# Side-chain swaps in a minibinder against MetN

The starting design is a 72-residue minibinder that lays a short strand alongside a strand of its target, a putative bacterial methionine import ATP-binding protein, MetN. All structures and outcomes here are computed, and none comes from an assay.

Target sequence, possibly a single domain: MNSMKLKLIYPEEKIKEPLLSKVCKNFNIDINIRKANVQEKIGWLELEFIGNDEEIEKAINFLVENGVEVQPIEGQVFIE

Starting design: VDEKYRKYVEEIAEIARERFGIHFEDEYKEDLARIAEEAGPDSPTEAAEALSQYTMILGDIFREIAEILRKQ

Computed backbone of the complex, before any changes:
Amino acid sequence: MNSMKLKLIYPEEKIKEPLLSKVCKNFNIDINIRKANVQEKIGWLELEFIGNDEEIEKAINFLVENGVEVQPIEGQVFIE
Amino acid sequence: VDEKYRKYVEEIAEIARERFGIHFEDEYKEDLARIAEEAGPDSPTEAAEALSQYTMILGDIFREIAEILRKQ
């Protein structure tokens, strides 16, 4: 089990899309929501994906394919 | 923030954890409580509906939680 802290930046056209809900349903990871900012033109979300490396990678790829920018936050690793 | 709205958020957070594996940090729960207080709901279901409209990025998740609460 690994942990990865990420910042997700949503372009305006994707803010209303249910992308995180799909991540929760399609990939075997837990999500810890740290902070979210909702602005009319730009949305961002700071979160942590918790799971094995393959599932985290799949979730990130899904978000990128859907136009969400995914930025690692300092590359911290949490050991449970 | 009025304790009423914090309690609604705690009920919502419990369902988010149990059904979706989604956890909210305490600082973010406080933000959610402030959003809920602005809307003025009278039940956890109404609070989840308000959160679904105001947070947008998490809107679908809060909408599903509202449905779960409504069935209770």

Binder Gly21, His23 and Glu25 form backbone hydrogen bonds with target Ile31 and Ile33, while binder Phe24 and Tyr28 cover Ile33. In a second patch, binder Met56 and Ile57 reach from a loop toward target Tyr10, Ile15 and Trp44. The helix that follows rests on target Pro18 and Ser21 and forms a salt bridge with target Lys25.

## F24N, E27S, Y28F and L58A

Binder Phe24 rests on target Ile33, and binder Tyr28 spans target Ile33 to Ala36. Binder Glu27 has no steady partner, and Leu58 grazes target Leu20. With these swaps, predicted binding deteriorates sharply relative to the start. Asn24 only brushes the target strand, and Phe28 keeps just Ile33 and Ala36, so reduced nonpolar cover is a likely cause.

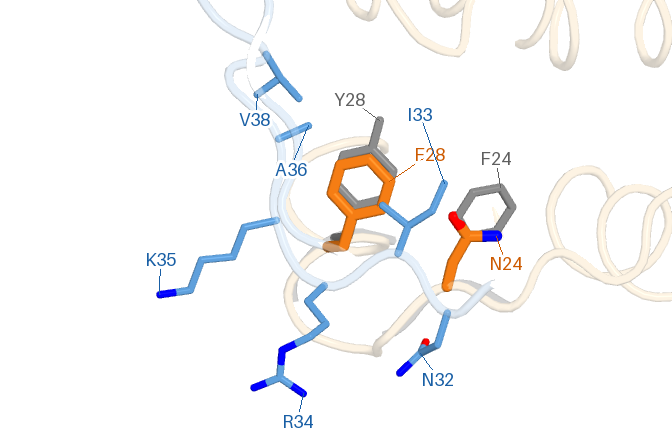
Y28F and F24N beside target Asn32 to Ala36, with old side chains gray, new ones orange and target residues blue. Here and below, any dashes link polar atoms that lie close in one sampled model; the discussion ignores those that don't recur across predictions.

## E25Q and I61T

Binder Glu25 hydrogen-bonds to target Asn32 and pairs with Arg34, while binder Ile61 leans on target Ser21. If you make these swaps, predicted binding goes far down. Gln25 loses both polar side-chain links, and the smaller Thr61 hardly reaches Ser21. Either loss could contribute.

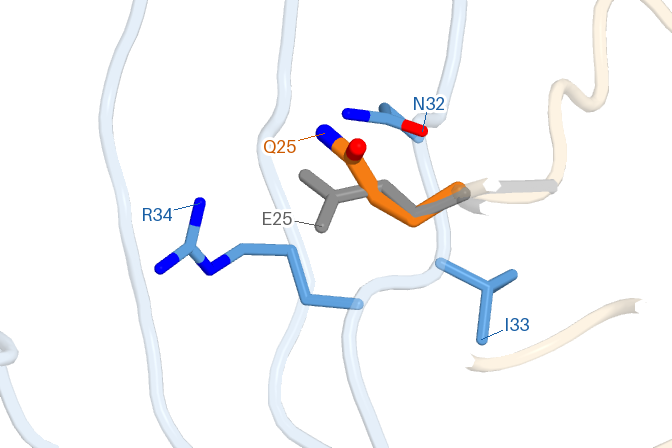
E25Q beside target Asn32, Ile33 and Arg34.

## I22L, F24D, E27D and L58K

Binder Ile22 and Phe24 meet target Cys24 and Ile33, respectively. Binder Glu27 has no lasting contact, and Leu58 skims target Leu20. If the binder undergoes these swaps, its complex is predicted to form far less readily. Leu22 widens its contacts, but Asp24 and Lys58 bring charges beside target Ile33, whose hydrocarbon side chain probably cannot repay them for displaced water.

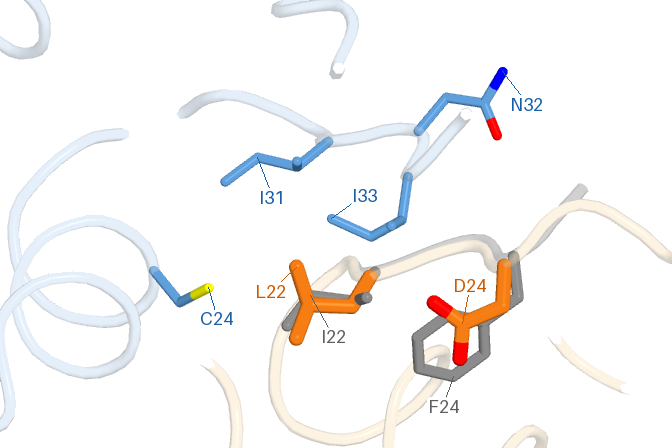
I22L and F24D near target Cys24, Ile31 and Ile33.

## Y28R and D60A

Binder Tyr28 lies along target Ile33 to Ala36, and binder Asp60 touches target Pro18. Once these swaps are made, the binder is expected to grip more loosely than the start does. Ala60 keeps its contact. Arg28 holds only target Arg34, bonding to its backbone, while binder Glu25 loses its salt bridge and backbone bond. Removing the ring may unsettle this end of the strand pairing.

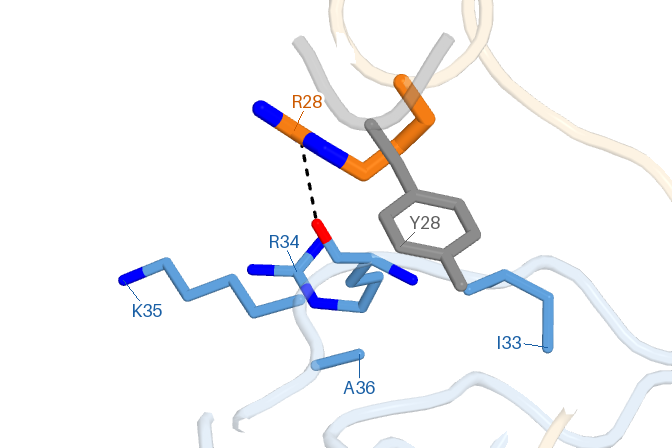
Y28R along target Ile33 to Ala36.

## F24W and T55M

Binder Phe24 covers target Ile33, while binder Thr55 has no regular partner. With this pair, modelled binding deteriorates greatly. Trp24 still meets Ile33 and Met55 reaches target Val38, but binder Glu25 loses its salt bridge. The larger ring may fit awkwardly, though the contacts do not explain so large a drop.

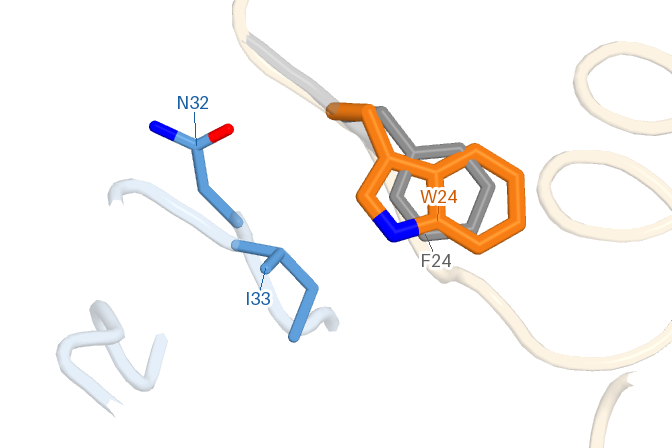
F24W beside target Asn32 and Ile33.

## H23Q and E25N

Binder His23 hydrogen-bonds to target Asp30 and touches Asn32, and binder Glu25 engages target Asn32 and Arg34. If you make both swaps, predicted binding goes down. The strand pairing survives and Asn25 bonds to the Arg34 backbone, but the salt bridge and the side-chain contacts with Asp30 and Asn32 vanish, which plausibly accounts for the decline.

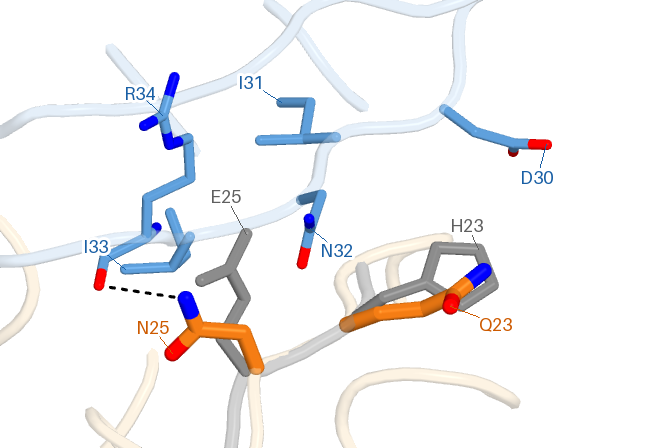
E25N and H23Q along target Asp30 to Arg34.

## G21M and I22V

Binder Gly21 bonds through its backbone to target Ile31, and binder Ile22 sits against target Cys24. After these swaps, the complex is predicted to form about as readily. Met21 adds contact with target Ile29 and Asp30, perhaps offsetting the shorter reach of Val22. Neither swap is kept.

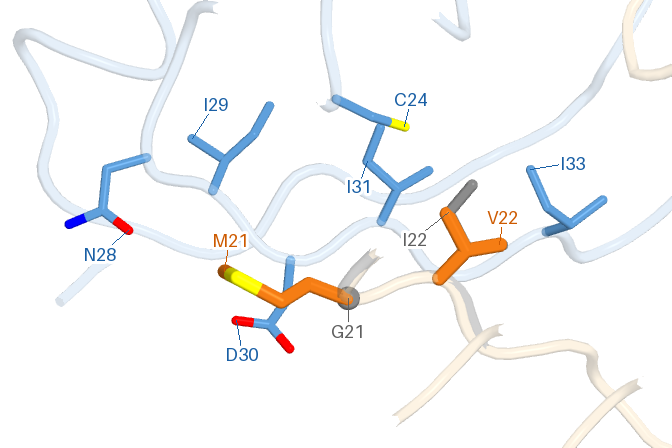
G21M and I22V near target Cys24, Ile29, Asp30 and Ile31.

## Y28K, I57N, L58V and D60G

Binder Tyr28 lines the target strand, and binder Ile57 nestles against target Tyr10, Gly43 and Trp44. Binder Leu58 grazes target Leu20, and binder Asp60 meets target Pro18. Once all are swapped, the predicted grip is far looser. No reliable bound arrangement emerges, so blaming the loss of nonpolar surface at 28 and 57 is conjecture.

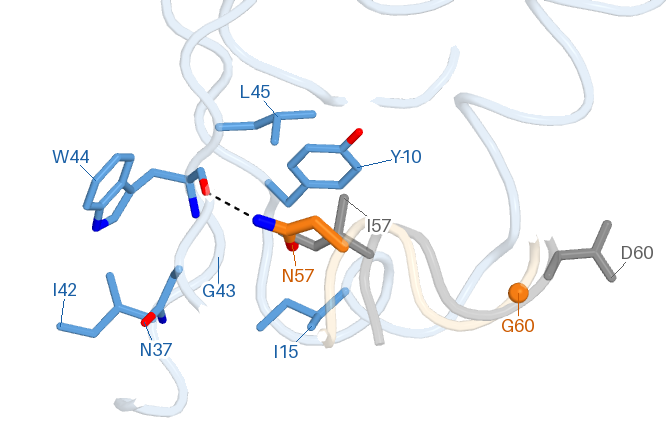
I57N and D60G, shown with target Tyr10, Ile15, Gly43 and Trp44.

## M56L and D60S

Binder Met56 touches target Ile15, Lys16 and Val38, and binder Asp60 adjoins target Pro18. With these swaps, predicted binding persists essentially unchanged. Leu56 retains only Ile15 and Ser60 stays on Pro18, while fresh contacts from binder Phe20, Ile57 and Leu58 may compensate. The start remains the best design so far.

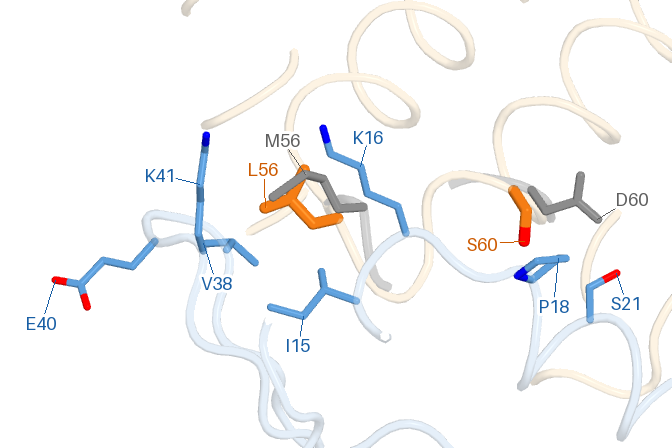
M56L and D60S near target Ile15, Lys16, Pro18 and Val38.

## I22T, F24T, E25H and I57S

Binder Ile22, Phe24 and Glu25 engage target Cys24 and Asn32 to Arg34, while binder Ile57 occupies the patch around target Trp44. If you make these swaps, computed binding falls steeply. The binder cannot be placed with confidence, possibly because small polar residues replace hydrophobic ones in both patches.

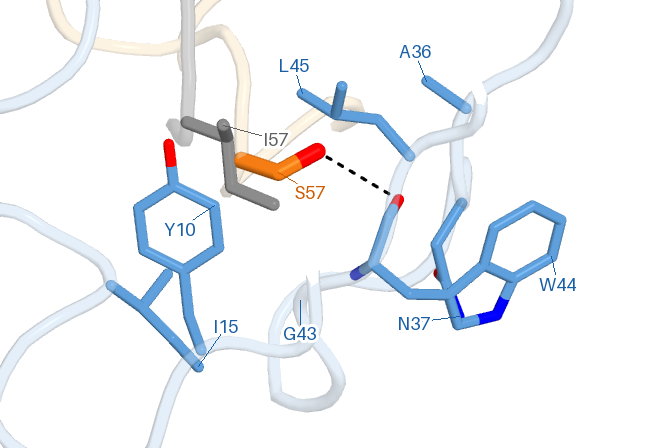
I57S near target Tyr10, Gly43 and Trp44.

## I57M and D60R

Binder Ile57 contacts target Tyr10, Gly43 and Trp44, and binder Asp60 contacts target Pro18. If the binder undergoes this pair of swaps, the complex is predicted to form more readily. Met57 keeps the old partners, adds target Ile15 and Leu45, and makes a backbone bond with Ile15. Arg60 spans target Pro18 and Ser21. Longer, flexible side chains probably follow this surface better, although neither swap can be credited alone. Both carry forward in the best design so far.

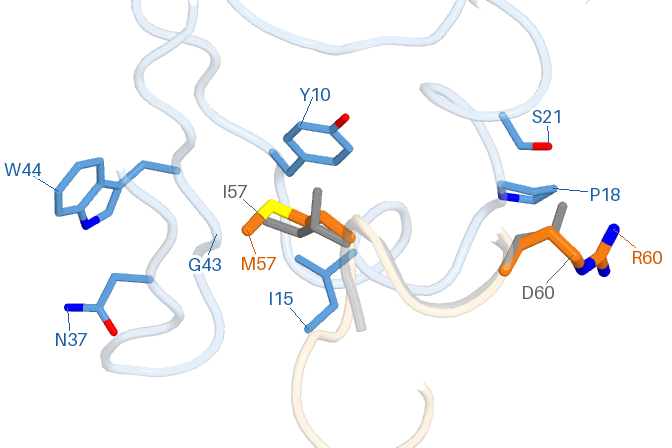
I57M and D60R near target Tyr10, Ile15, Pro18, Ser21 and Trp44.

## Y28V, M57V, I61A and E64P

Binder Tyr28 now covers target Ile33, Arg34 and Ala36, and binder Met57 fills the patch around target Trp44. Binder Ile61 meets target Leu20 and Ser21, and binder Glu64 pairs with target Lys25. Once these swaps are made, the binder is expected to grip far more loosely than the best design so far. Val28 loses Ala36, Val57 keeps only target Tyr10 and Leu45, and Ala61 and Pro64 disengage. The shorter side chains likely leave gaps, and proline may also distort the helix.

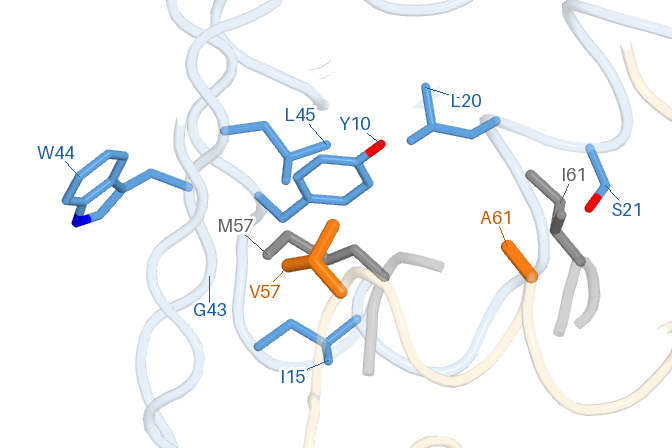
M57V and I61A near target Tyr10, Leu20, Ser21 and Leu45.

## F24L and Y28N

Binder Phe24 and Tyr28 share target Ile33, with the tyrosine extending to Arg34 and Ala36. With both swapped, predicted binding deteriorates severely. No dependable complex is modelled, which suggests that at least one of these rings helps seat the binder.

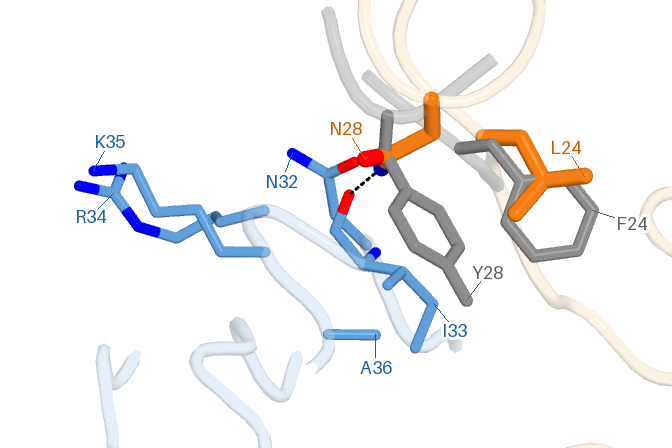
Y28N and F24L along target Asn32 to Ala36.

## E25K and R60W

Binder Glu25 links to target Asn32 and Arg34, and binder Arg60 lies across target Pro18 and Ser21. If you make these swaps, predicted binding drops a long way, and the binder's placement becomes uncertain. Lys25 might be repelled by Arg34, or the rigid bulk of Trp60 might not fit.

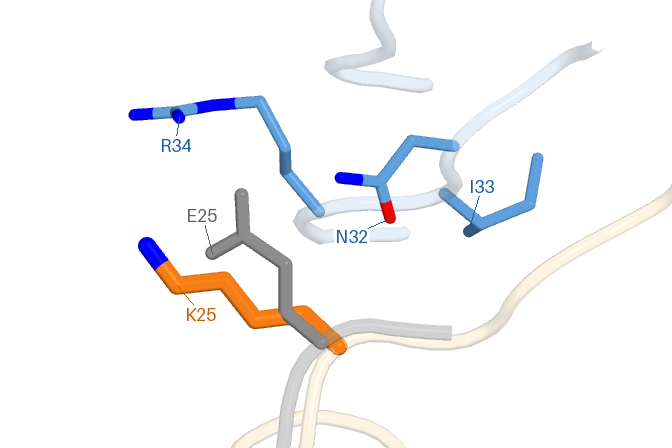
E25K beside target Asn32, Ile33 and Arg34.

## G21H, E25G, D42R and M56P

Binder Gly21 and Glu25 bond to the target backbone, and Glu25 also holds target Asn32 and Arg34. Binder Asp42 has no steady contact, and Met56 touches target Ile15 and Lys16. After these swaps, the complex is predicted to form more readily, making this the best design so far, and all four carry forward.

His21 adds contact with target Asp30, and Pro56 meets target Ile15 and Val38, although binder Met57 loses its backbone bond. Arg42 finds no partner. Gly25 retains only its backbone bond to target Ile33, so the salt bridge is dispensable in this setting. New packing or a loop stiffened by proline may explain the gain, but the contributions cannot be separated.

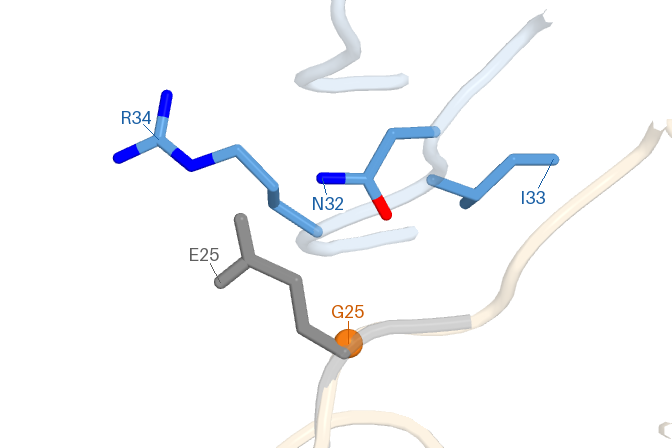
E25G beside target Asn32, Ile33 and Arg34.

## I22M, Y28E, M57L and R60K

Binder Ile22 touches target Cys24, and binder Tyr28 covers target Ile33, Arg34 and Ala36. Binder Met57 and Arg60 hold the surfaces around target Trp44 and Pro18. Once these swaps are made, the predicted grip is far looser than that of the best design so far. Leu57 and Lys60 keep the same partners, and Met22 shifts to target Ile31 and Ile33. Glu28 retains only Arg34, and binder Gly25 loses its backbone bond, making the missing ring a plausible cause.

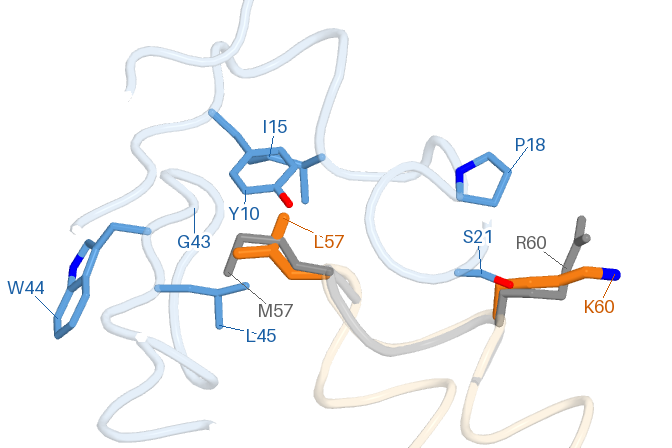
M57L and R60K near target Tyr10, Ile15, Pro18, Ser21 and Trp44.

## The final design

The overall best carries G21H, E25G, D42R, M56P, I57M and D60R. It is predicted to bind far better than the start, through a confidently modelled interface.

Final sequence: VDEKYRKYVEEIAEIARERFHIHFGDEYKEDLARIAEEAGPRSPTEAAEALSQYTPMLGRIFREIAEILRKQ

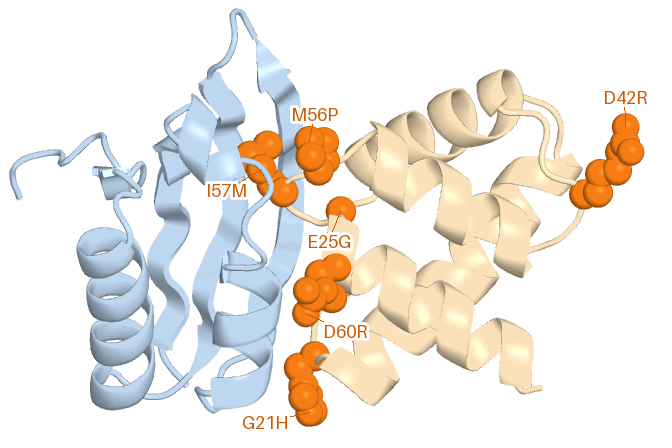
The whole final complex, with the target pale blue, the binder pale orange and side chains that differ from the start as orange spheres.

## What this target wants from a binder

The predictions favor a binder whose backbone at 21, 23 and 25 pairs with target Ile31 and Ile33, with binder His23 bonding to target Asp30 and binder Ile22 against target Cys24. They favor Phe24 and Tyr28 as aromatic cover for target Ile33. Every design altering either ring fares worse, though always alongside other swaps.

In the second patch, the preferred combination is a flexible, nonpolar Met57 among target Tyr10, Ile15, Trp44 and Leu45, and a long Arg60 over target Pro18 and Ser21. The best designs also retain hydrophobic Ile61 near target Leu20 and acidic Glu64 opposite target Lys25. Binder positions 21 and 56 appear more tolerant, and position 25 can do without a side chain.

The predictions argue against polar residues or tryptophan at binder position 24, loss of the ring at 28, and small or polar residues at 57 and 61. More tentatively, they disfavor proline at 64 and a positive charge facing target Arg34.